# Substitutions in a nanobody against a phosphohistidine phosphatase

Target, a phosphohistidine phosphatase from Hyphomicrobiales: MPKLLLLRHAKSDWHSGARTDFERPLNARGREAAEAMGAFMAAEGLAPDLVLCSPSKRTRETLELVAKSLQLPEDVRFPEVLYEENDGDYQAVLRNEAGEARCCLVVGHNPMTYEAALSLAGDGASHDMARLAVKYPSGTLSILEFDAPWAELKTGSGRLTGYVRPADLTS

Starting nanobody: QVQLQESGGGLVQPGGSLRLSCAASGTIPENHIMGWYRQAPGKERELVASIVRNGIIGYAESVEGRFTISRDNVKNTLYLQMNSLKPEDTAMYYCRDFDTRSWGQGTQVTVSS

The predicted pose of the binder on its target:
């Protein structure tokens, strides 16, 4: 049963002096949130055997900070499509690249992260579904489970089993 | 591929109302997630309201209680009723079908005194 851990990068620094959006790093609050989320994932046993991470600075820093607590697999990839503005097709990436992974962590950007979570979640606990429908703040994690292989991912094919914002965590 | 076209934007005073329409060129399946995004100058495009499967409706916190999303499956039209408009609602508004990944062309809403 494939499991998707869908993580939006943590809060970034708009005043960092970075020359490009690609190089914009996390801010201090974002770094703390990413560490807290990593600790949460480790405590819940959410260990991926595949990571697909956007190549941007802020997504890579999010992954690095998550990795302080969460053990990452050998298979970590940085598909450029995860960074595409507004139109990155995260479902297509998963269908094409997740293969036989049991648990895939995706670290990406809105709106693509939010749209993927909304599109894939066909059901789930009403509390989680209601929160997902409202927003997807920086550093938010969705947990989805599927009854079919990654190649068969489609709208509504997943069950939302968790929706966790940094604000939901105690540090 | 179904094409989407927005209309109903315009200039309105603070506190006013507008109703946006998004006409589809063909039938939109009821199980498609539909939504309205907006983009203010110099800002990223943000989701404003969505109708998800099973009729669940989501709103951005900044518009909750003021905006209402709805759809008319006979007319293949998505609506956004915008009440109590504020200057910060000024933006280009876009219709989105999440499942086909289709965008409309946008309609401008300007709220100014």
């Amino acid at each position: 049963m494939p499991k998707l851990l869908l993580l939006r990068h943590a809060k970034s620094d708009w005043h960092s002096g970075a020359r490009t959006d690609f190089e914009r790093p996390l801010n201090a609050r974002g770094r703390e949130a990413a560490e807290a989320m990593g600790a949460f994932m480790a405590a819940e046993g959410l260990a991926p055997d595949l990571v697909l991470c956007s190549p941007s600075k802020r997504t890579r820093e999010t992954l690095e900070l998550v990795a302080k607590s969460l053990q990452l697999p050998e298979d970590v990839r940085f598909p450029e499509v995860l960074y595409e503005e507004n139109d990155g097709d995260y479902q297509a990436v998963l269908r094409n690249e997740a293969g036989e992974a049991r648990c895939c962590l995706v670290v990406g950007h809105n709106p693509m992260t939010y749209e993927a979570a909304l599109s894939l979640a066909g059901d789930g606990a009403s509390h989680d579904m209601a929160r997902l429908a409202v927003k997807y703040p920086s550093g938010t994690l969705s947990i989805l489970e599927f009854d079919a292989p990654w190649a068969e991912l489609k709208t509504g094919s997943g069950r939302l089993t968790g929706y966790v914002r940094p604000a939901d965590l105690t540090s | 591929q179904v094409q989407l076209q927005e209309s109903g934007g315009g200039l309105v005073q603070p506190g006013g109302s507008l109703r946006l329409s998004c006409a589809a060129s063909g039938t939109i399946p009821e199980n498609h997630i539909m939504g309205w995004y907006r983009q203010a100058p110099g800002k990223e495009r943000e989701l404003v309201a969505s109708i998800v499967r099973n009729g669940i409706i989501g709103y951005a916190e900044s518009v909750e209680g003021r905006f209402t999303i709805s759809r008319d499956n006979v007319k293949n039209t998505l609506y956004l009723q915008m009440n109590s408009l504020k200057p910060e609602d000024t933006a280009m508004y876009y219709c989105r079908d999440f499942d086909t990944r289709s965008w409309g062309q946008g309609t401008q809403v300007t709220v100014s005194s």

The target site combines helix residues, including Tyr114, Glu115, Leu118, Ser119, Met129 and Ala133, with loops around Asp87, Gly122 and Thr155. Numbering is sequential along each chain, not by an antibody scheme.

All structures and binding changes here are computed, and none has been checked by measurement. Each mutant is built from and compared with the template, the best design so far.

## p.Asn54Leu, p.Ile56Leu, p.Asp99Val

In CDR2, Asn54 and Ile56 graze target Gly122 and Ala133 respectively, while CDR3's Asp99 hydrogen-bonds to target Thr155. What do two leucines and a valine do here?

Prediction: The mutant underperforms in silico, and the template stays. No reliable pose emerges, so contacts cannot explain the result.

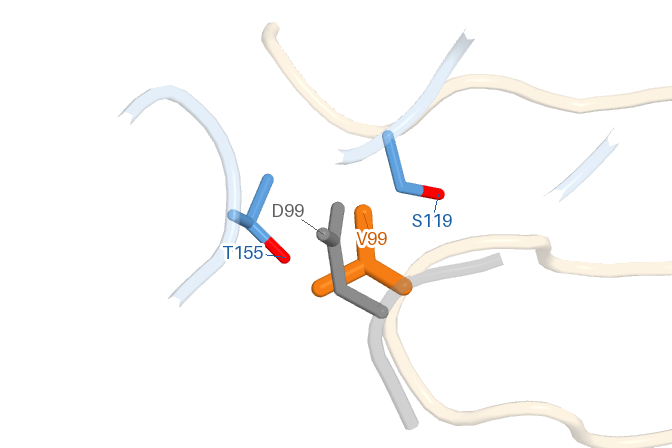
p.Asp99Val near target Ser119 and Thr155, with the old side chain gray, the new one orange and target residues blue. These views use one predicted model apiece and draw its polar contacts as dashes; a bond that most other predictions lack is treated as absent in the text.

## p.Gly58Gln, p.Asp99Leu

CDR2's Gly58 brushes target Ala133. What if it becomes glutamine while leucine replaces Asp99, the hydrogen-bond partner of target Thr155?

Prediction: The pair is expected to reduce affinity sharply and is dropped. The pose is uncertain, so crowding by glutamine and loss of the hydrogen bond remain guesses.

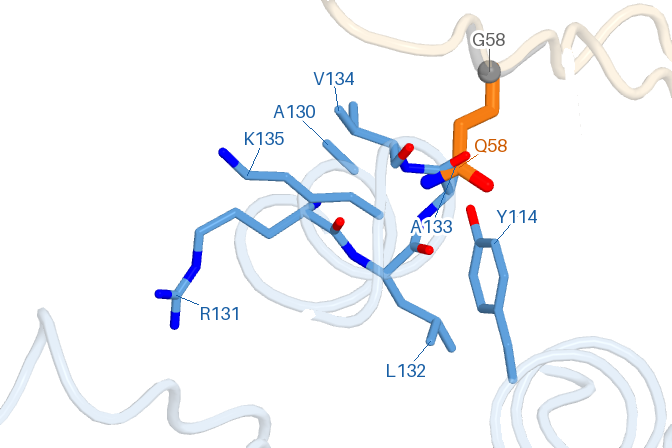
p.Gly58Gln laid onto the template's pose, near target Tyr114, Ala133 and Val134.

## p.Ile56Thr, p.Phe98Val

Nanobody Ile56 just reaches target Ala133, and CDR3's Phe98 rests against target Glu115 and Leu118. How do smaller side chains fare?

Prediction: The modelled interaction gets stronger, and this mutant becomes the template. Thr56 still grazes target Ala133, Val98 keeps only Glu115, and nanobody Arg53 loses its hydrogen bond to target Leu118 and its packing against Ser119. These contacts do not explain the gain.

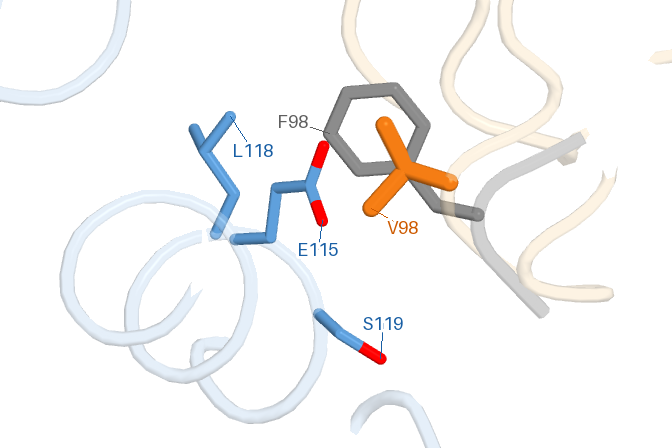
p.Phe98Val beside target Glu115, Leu118 and Ser119.

## p.Met34Tyr, p.Val98Ile

CDR1's Met34 has no lasting contact with the target, while Val98 meets target Glu115. What follows from tyrosine and isoleucine?

Prediction: Expected affinity is about the same, so the template stays. Tyr34 remains uninvolved and Ile98 keeps the same partner. Nanobody Arg96 and Arg101 gain salt bridges to target Asp87, without evident benefit.

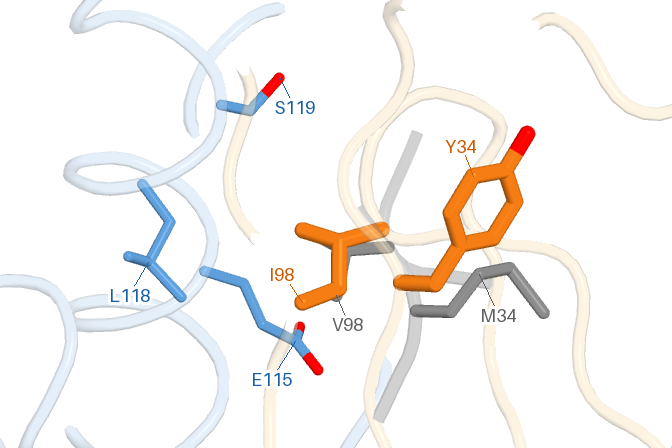
p.Val98Ile and p.Met34Tyr, with target Glu115, Leu118 and Ser119.

## p.Arg53Ile, p.Asp99Ser

In this template, CDR2's Arg53 hydrogen-bonds to the backbone of target Ser119, and Asp99 to target Ser119 and Thr155. What happens when both charges go?

Prediction: The substitutions are predicted to destabilize the complex and are not kept. Ile53 only skims the target around Ser119, and Ser99 makes no persistent contact. Hydrogen bonds seem to be lost without packing to compensate.

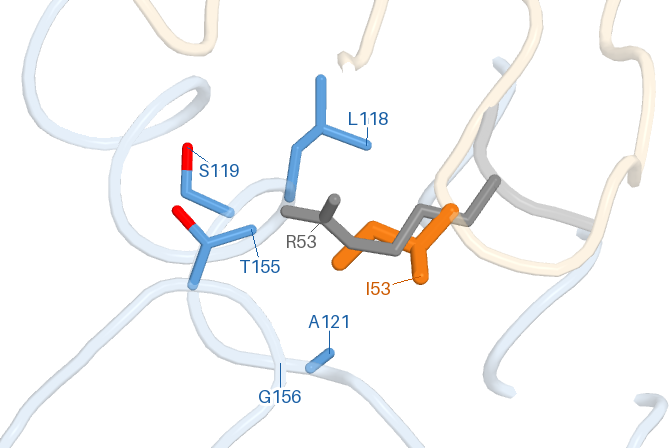
p.Arg53Ile among target Leu118, Ser119, Ala121 and Thr155.

## p.Ile33Ala, p.Val52Leu, p.Arg53Ile

CDR1's Ile33 lies against target Leu118, CDR2's Val52 against target Ala133, and Arg53 bonds to the target backbone at Ser119. How do alanine, leucine and isoleucine compare?

Prediction: This mutant far outperforms the template in silico and replaces it. The pose shifts: Ala33 retains target Leu118, Leu52 reaches target Leu118, Met129, Leu132 and Ala133, and Ile53 meets target Ser119 and Gly122. Nanobody Thr56 and Val98 pick up target Met129 and Leu118 respectively, and nanobody Glu44 no longer sits near the like-charged target Asp21. Fuller coverage of the hydrophobic patch probably helps, though no single substitution can be credited.

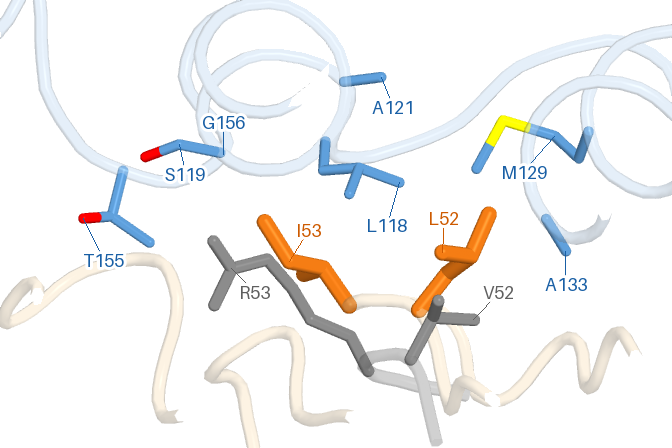
p.Arg53Ile and p.Val52Leu, with target Leu118, Ser119, Met129 and Ala133.

## p.Ser50Phe, p.Asn54Ser

CDR2's Ser50 hydrogen-bonds to the backbone of target Ala133, and Asn54 leans on target Met129. What do phenylalanine and serine bring?

Prediction: The modelled interaction gets much weaker, and the template stands. Phe50 contacts target Leu118, Ser54 hardly reaches target Gly122 and Met129, and nanobody Thr56 loses Met129. The missing hydroxyl at 50 and looser packing around the methionine are plausible causes.

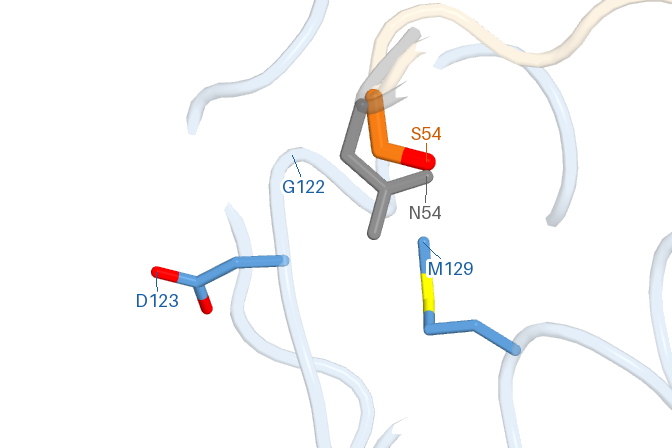
p.Asn54Ser near target Gly122, Asp123 and Met129.

## p.Asn54Phe, p.Arg101Asn

Nanobody Asn54 contacts target Met129. CDR3's Arg101 engages the target's acidic loop through a salt bridge to Asp87, hydrogen bonds to the Asp87 and Gly88 backbone, and packing against Asp87 and Asp89. What if they become phenylalanine and asparagine?

Prediction: The pair is expected to reduce affinity greatly and is discarded. No dependable pose results. Removing a positive charge beside two aspartates may be costly, but the new ring could also contribute.

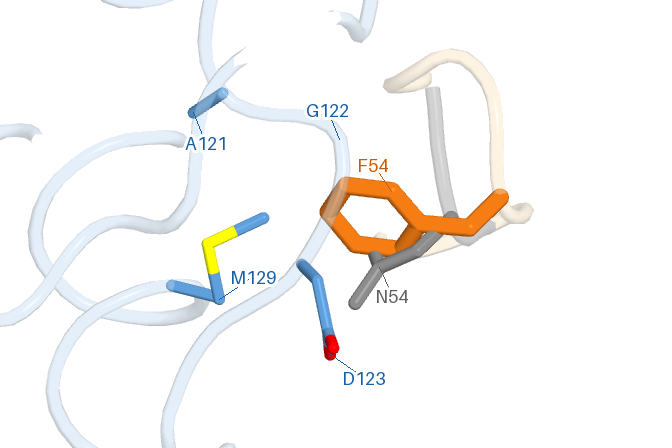
p.Asn54Phe with target Gly122, Asp123 and Met129.

## p.Ile53Val, p.Asp99Ser

Nanobody Ile53 sits on target Ser119 and Gly122, while Asp99 hydrogen-bonds to target Ser119 and touches Thr155. What does trimming both do?

Prediction: It is predicted to stabilize the complex, giving a new template. Val53 adds target Gly156, Ser99 keeps only Thr155, and nanobody Arg101 loses its bond to target Gly88. Valine may fit this backbone-rich surface more neatly. Ser99 also appears in an earlier underperforming mutant, so context may matter.

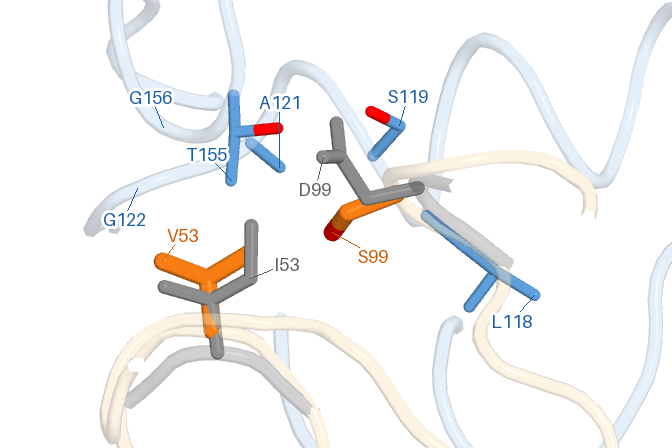
p.Ile53Val and p.Asp99Ser beside target Ser119, Gly122, Thr155 and Gly156.

## p.Val53Phe, p.Ser99Thr

Nanobody Val53 covers target Ser119, Gly122 and Gly156, and Ser99 touches target Thr155. What does enlarging both do?

Prediction: The mutant underperforms in silico and is set aside. Phe53 trades target Ser119 for Thr155, which Thr99 also touches. Nanobody Asn54 leaves target Met129 and hydrogen-bonds to Asp123, suggesting that the added bulk displaces CDR2.

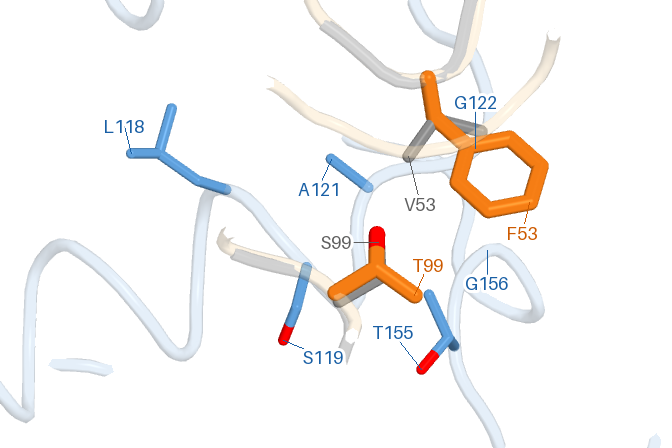
p.Val53Phe and p.Ser99Thr near target Ser119, Gly122 and Thr155.

## p.Ala33Val, p.Val53Ser

Nanobody Ala33 now only brushes target Leu118, while Val53 rests on target Ser119, Gly122 and Gly156. How do valine and serine perform?

Prediction: The modelled interaction is essentially unchanged, and the template remains. Val33 packs against target Leu118, Ser53 makes only glancing contacts, and nanobody Asn54 loses target Met129. Gains and losses may cancel.

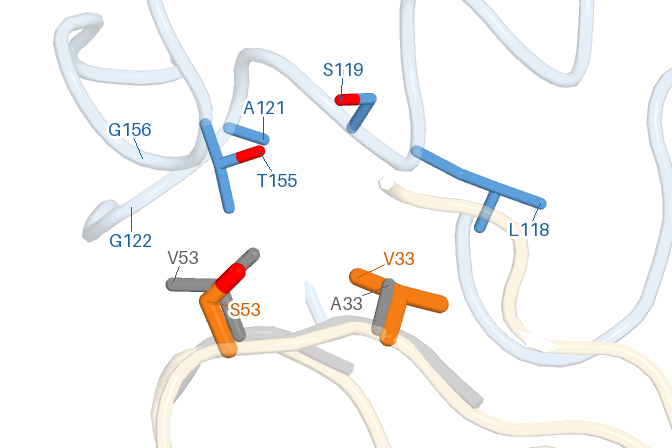
p.Val53Ser and p.Ala33Val with target Leu118, Ser119 and Gly122.

## p.Asn31Gly, p.Val98Ile

CDR1's Asn31 grazes target Thr155, and Val98 lies against target Glu115 and Leu118. What comes of glycine and isoleucine?

Prediction: The mutant roughly matches the template in silico and is not adopted. Both positions keep their partners, which may explain the tie, although nanobody Ser99 gains a hydrogen bond to target Thr155.

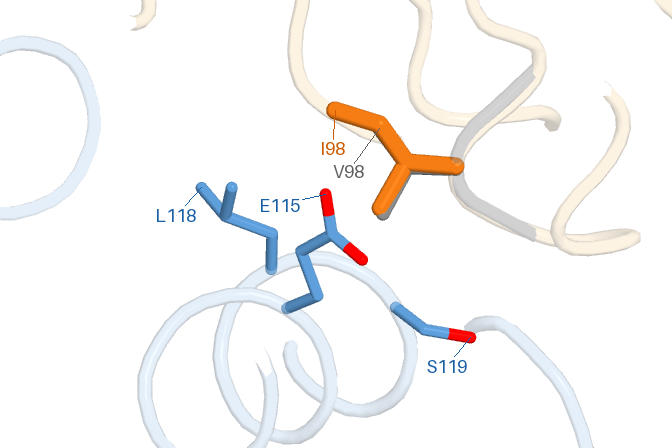
p.Val98Ile next to target Glu115, Leu118 and Ser119.

## p.Leu52Tyr, p.Gly58Pro, p.Arg96Ala

Nanobody Leu52 nestles against target Met129, Leu132 and Ala133, Gly58 skims target Ala133 and Val134, and CDR3's Arg96 forms a salt bridge with target Glu115. What if all three change?

Prediction: The set is predicted to destabilize the complex severely, so the template stays. With no trustworthy pose, the cause is unresolved: alanine cannot form the salt bridge, proline constrains the backbone, and tyrosine adds bulk.

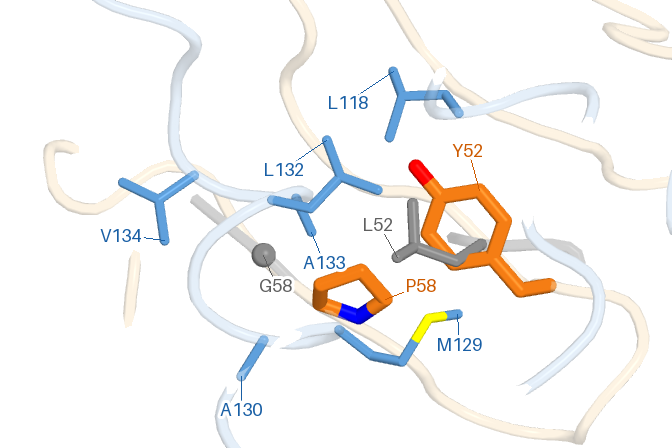
p.Leu52Tyr and p.Gly58Pro with target Met129, Leu132, Ala133 and Val134.

## p.Leu52Tyr, p.Val53Leu

Nanobody Leu52 contacts target Met129, Leu132 and Ala133, and Val53 contacts target Ser119, Gly122 and Gly156. How do two larger neighbours fare?

Prediction: The modelled interaction gets far weaker, and neither substitution is kept. Tyr52 hydrogen-bonds to the target backbone at Leu118 and Ala121 but leaves Leu132 and Ala133. Leu53 retains only target Gly122, and nanobody Asn54 and Thr56 both lose target Met129. The new bonds apparently cannot repay the disrupted packing.

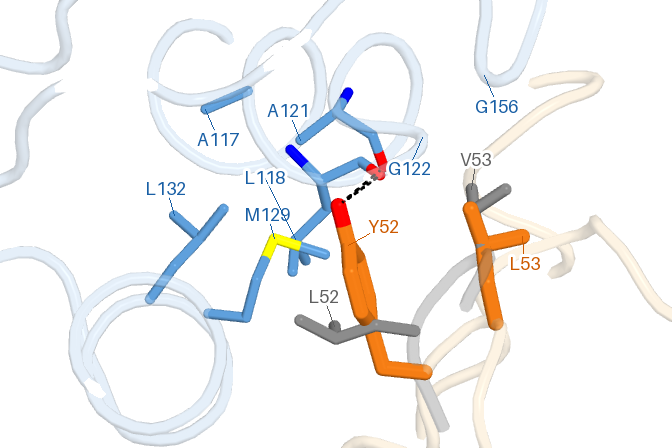
p.Leu52Tyr and p.Val53Leu among target Leu118, Ala121, Gly122 and Met129.

## p.Thr56Val, p.Val98Ile

Nanobody Thr56 touches target Met129, and Val98 touches target Glu115 and Leu118. What do more hydrophobic replacements do?

Prediction: Expected affinity stays level, and the template is retained. Both positions keep their contacts, and nanobody Arg96 adds packing against target Glu115. Similar branched shapes seem interchangeable here.

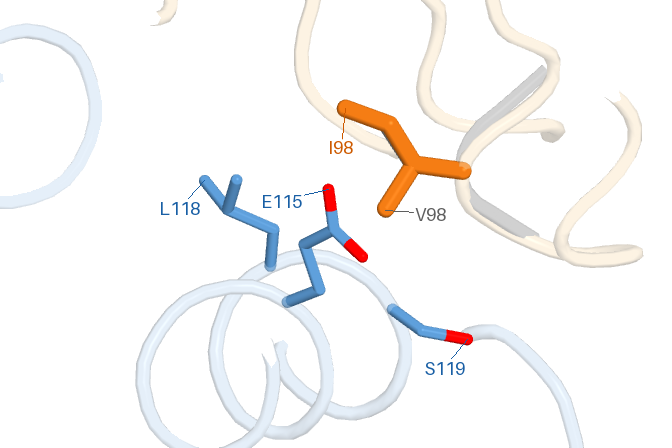
p.Val98Ile alongside target Glu115, Leu118 and Ser119.

## p.Pro29Leu, p.Ala33Ser

In CDR1, Pro29 makes no consistent target contact and Ala33 lightly touches target Leu118. What is the effect of leucine and serine?

Prediction: The computed stability of the complex is about the same, and the template stays. Leu29 is likewise unengaged. Ser33 hydrogen-bonds to the backbone of target Leu118, perhaps offset by nanobody Asn54 losing target Met129.

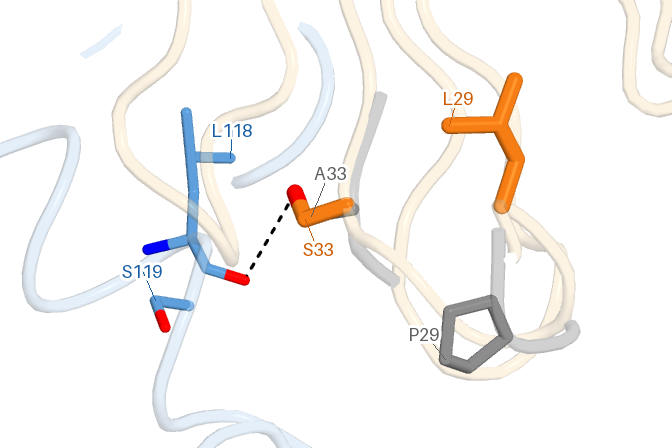
p.Ala33Ser and p.Pro29Leu, with target Leu118 and Ser119.

## The resulting design

The best design overall: QVQLQESGGGLVQPGGSLRLSCAASGTIPENHAMGWYRQAPGKERELVASILVNGTIGYAESVEGRFTISRDNVKNTLYLQMNSLKPEDTAMYYCRDVSTRSWGQGTQVTVSS

It carries p.Ile33Ala, p.Val52Leu, p.Arg53Val, p.Ile56Thr, p.Phe98Val and p.Asp99Ser. Together they are expected to enhance affinity greatly over the start, and the interface is modelled with confidence.

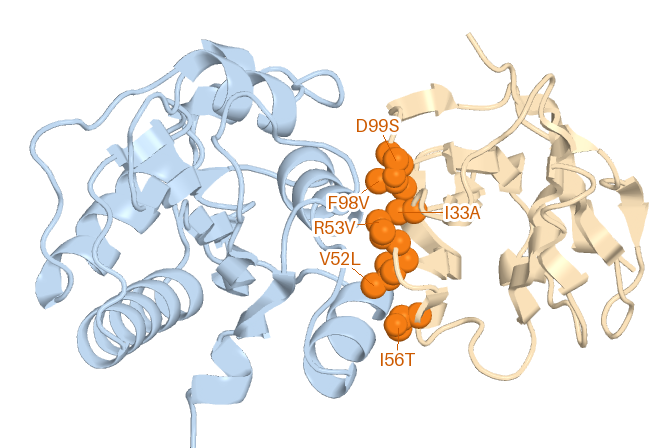
The whole final complex, with the target pale blue, the nanobody pale orange and side chains that differ from the start as orange spheres.

## What does this target want from a binder?

The predictions favor aliphatic packing from CDR2: leucine at 52 against target Met129, Leu132 and Ala133, and compact valine at 53 against target Ser119, Gly122 and Gly156. Nanobody Asn54 and Thr56 also cover target Met129. In CDR3, valine or isoleucine at 98 suits target Glu115 and Leu118, and small Ser99 sits against target Thr155. Nanobody position 33 tolerates alanine, serine or valine.

The favored design also keeps its polar anchors: Ser50 to the backbone of target Ala133, Tyr37 and Arg96 to target Glu115, and Arg101 to target Asp87 and Asp89. Framework Leu47 covers target Tyr114.

The predictions disfavor mutants with aromatic rings at nanobody positions 50, 52, 53 or 54, glutamine or proline at 58, valine or leucine at 99, or loss of Arg96 or Arg101. Each of these comes with other substitutions, so its individual cost is an inference.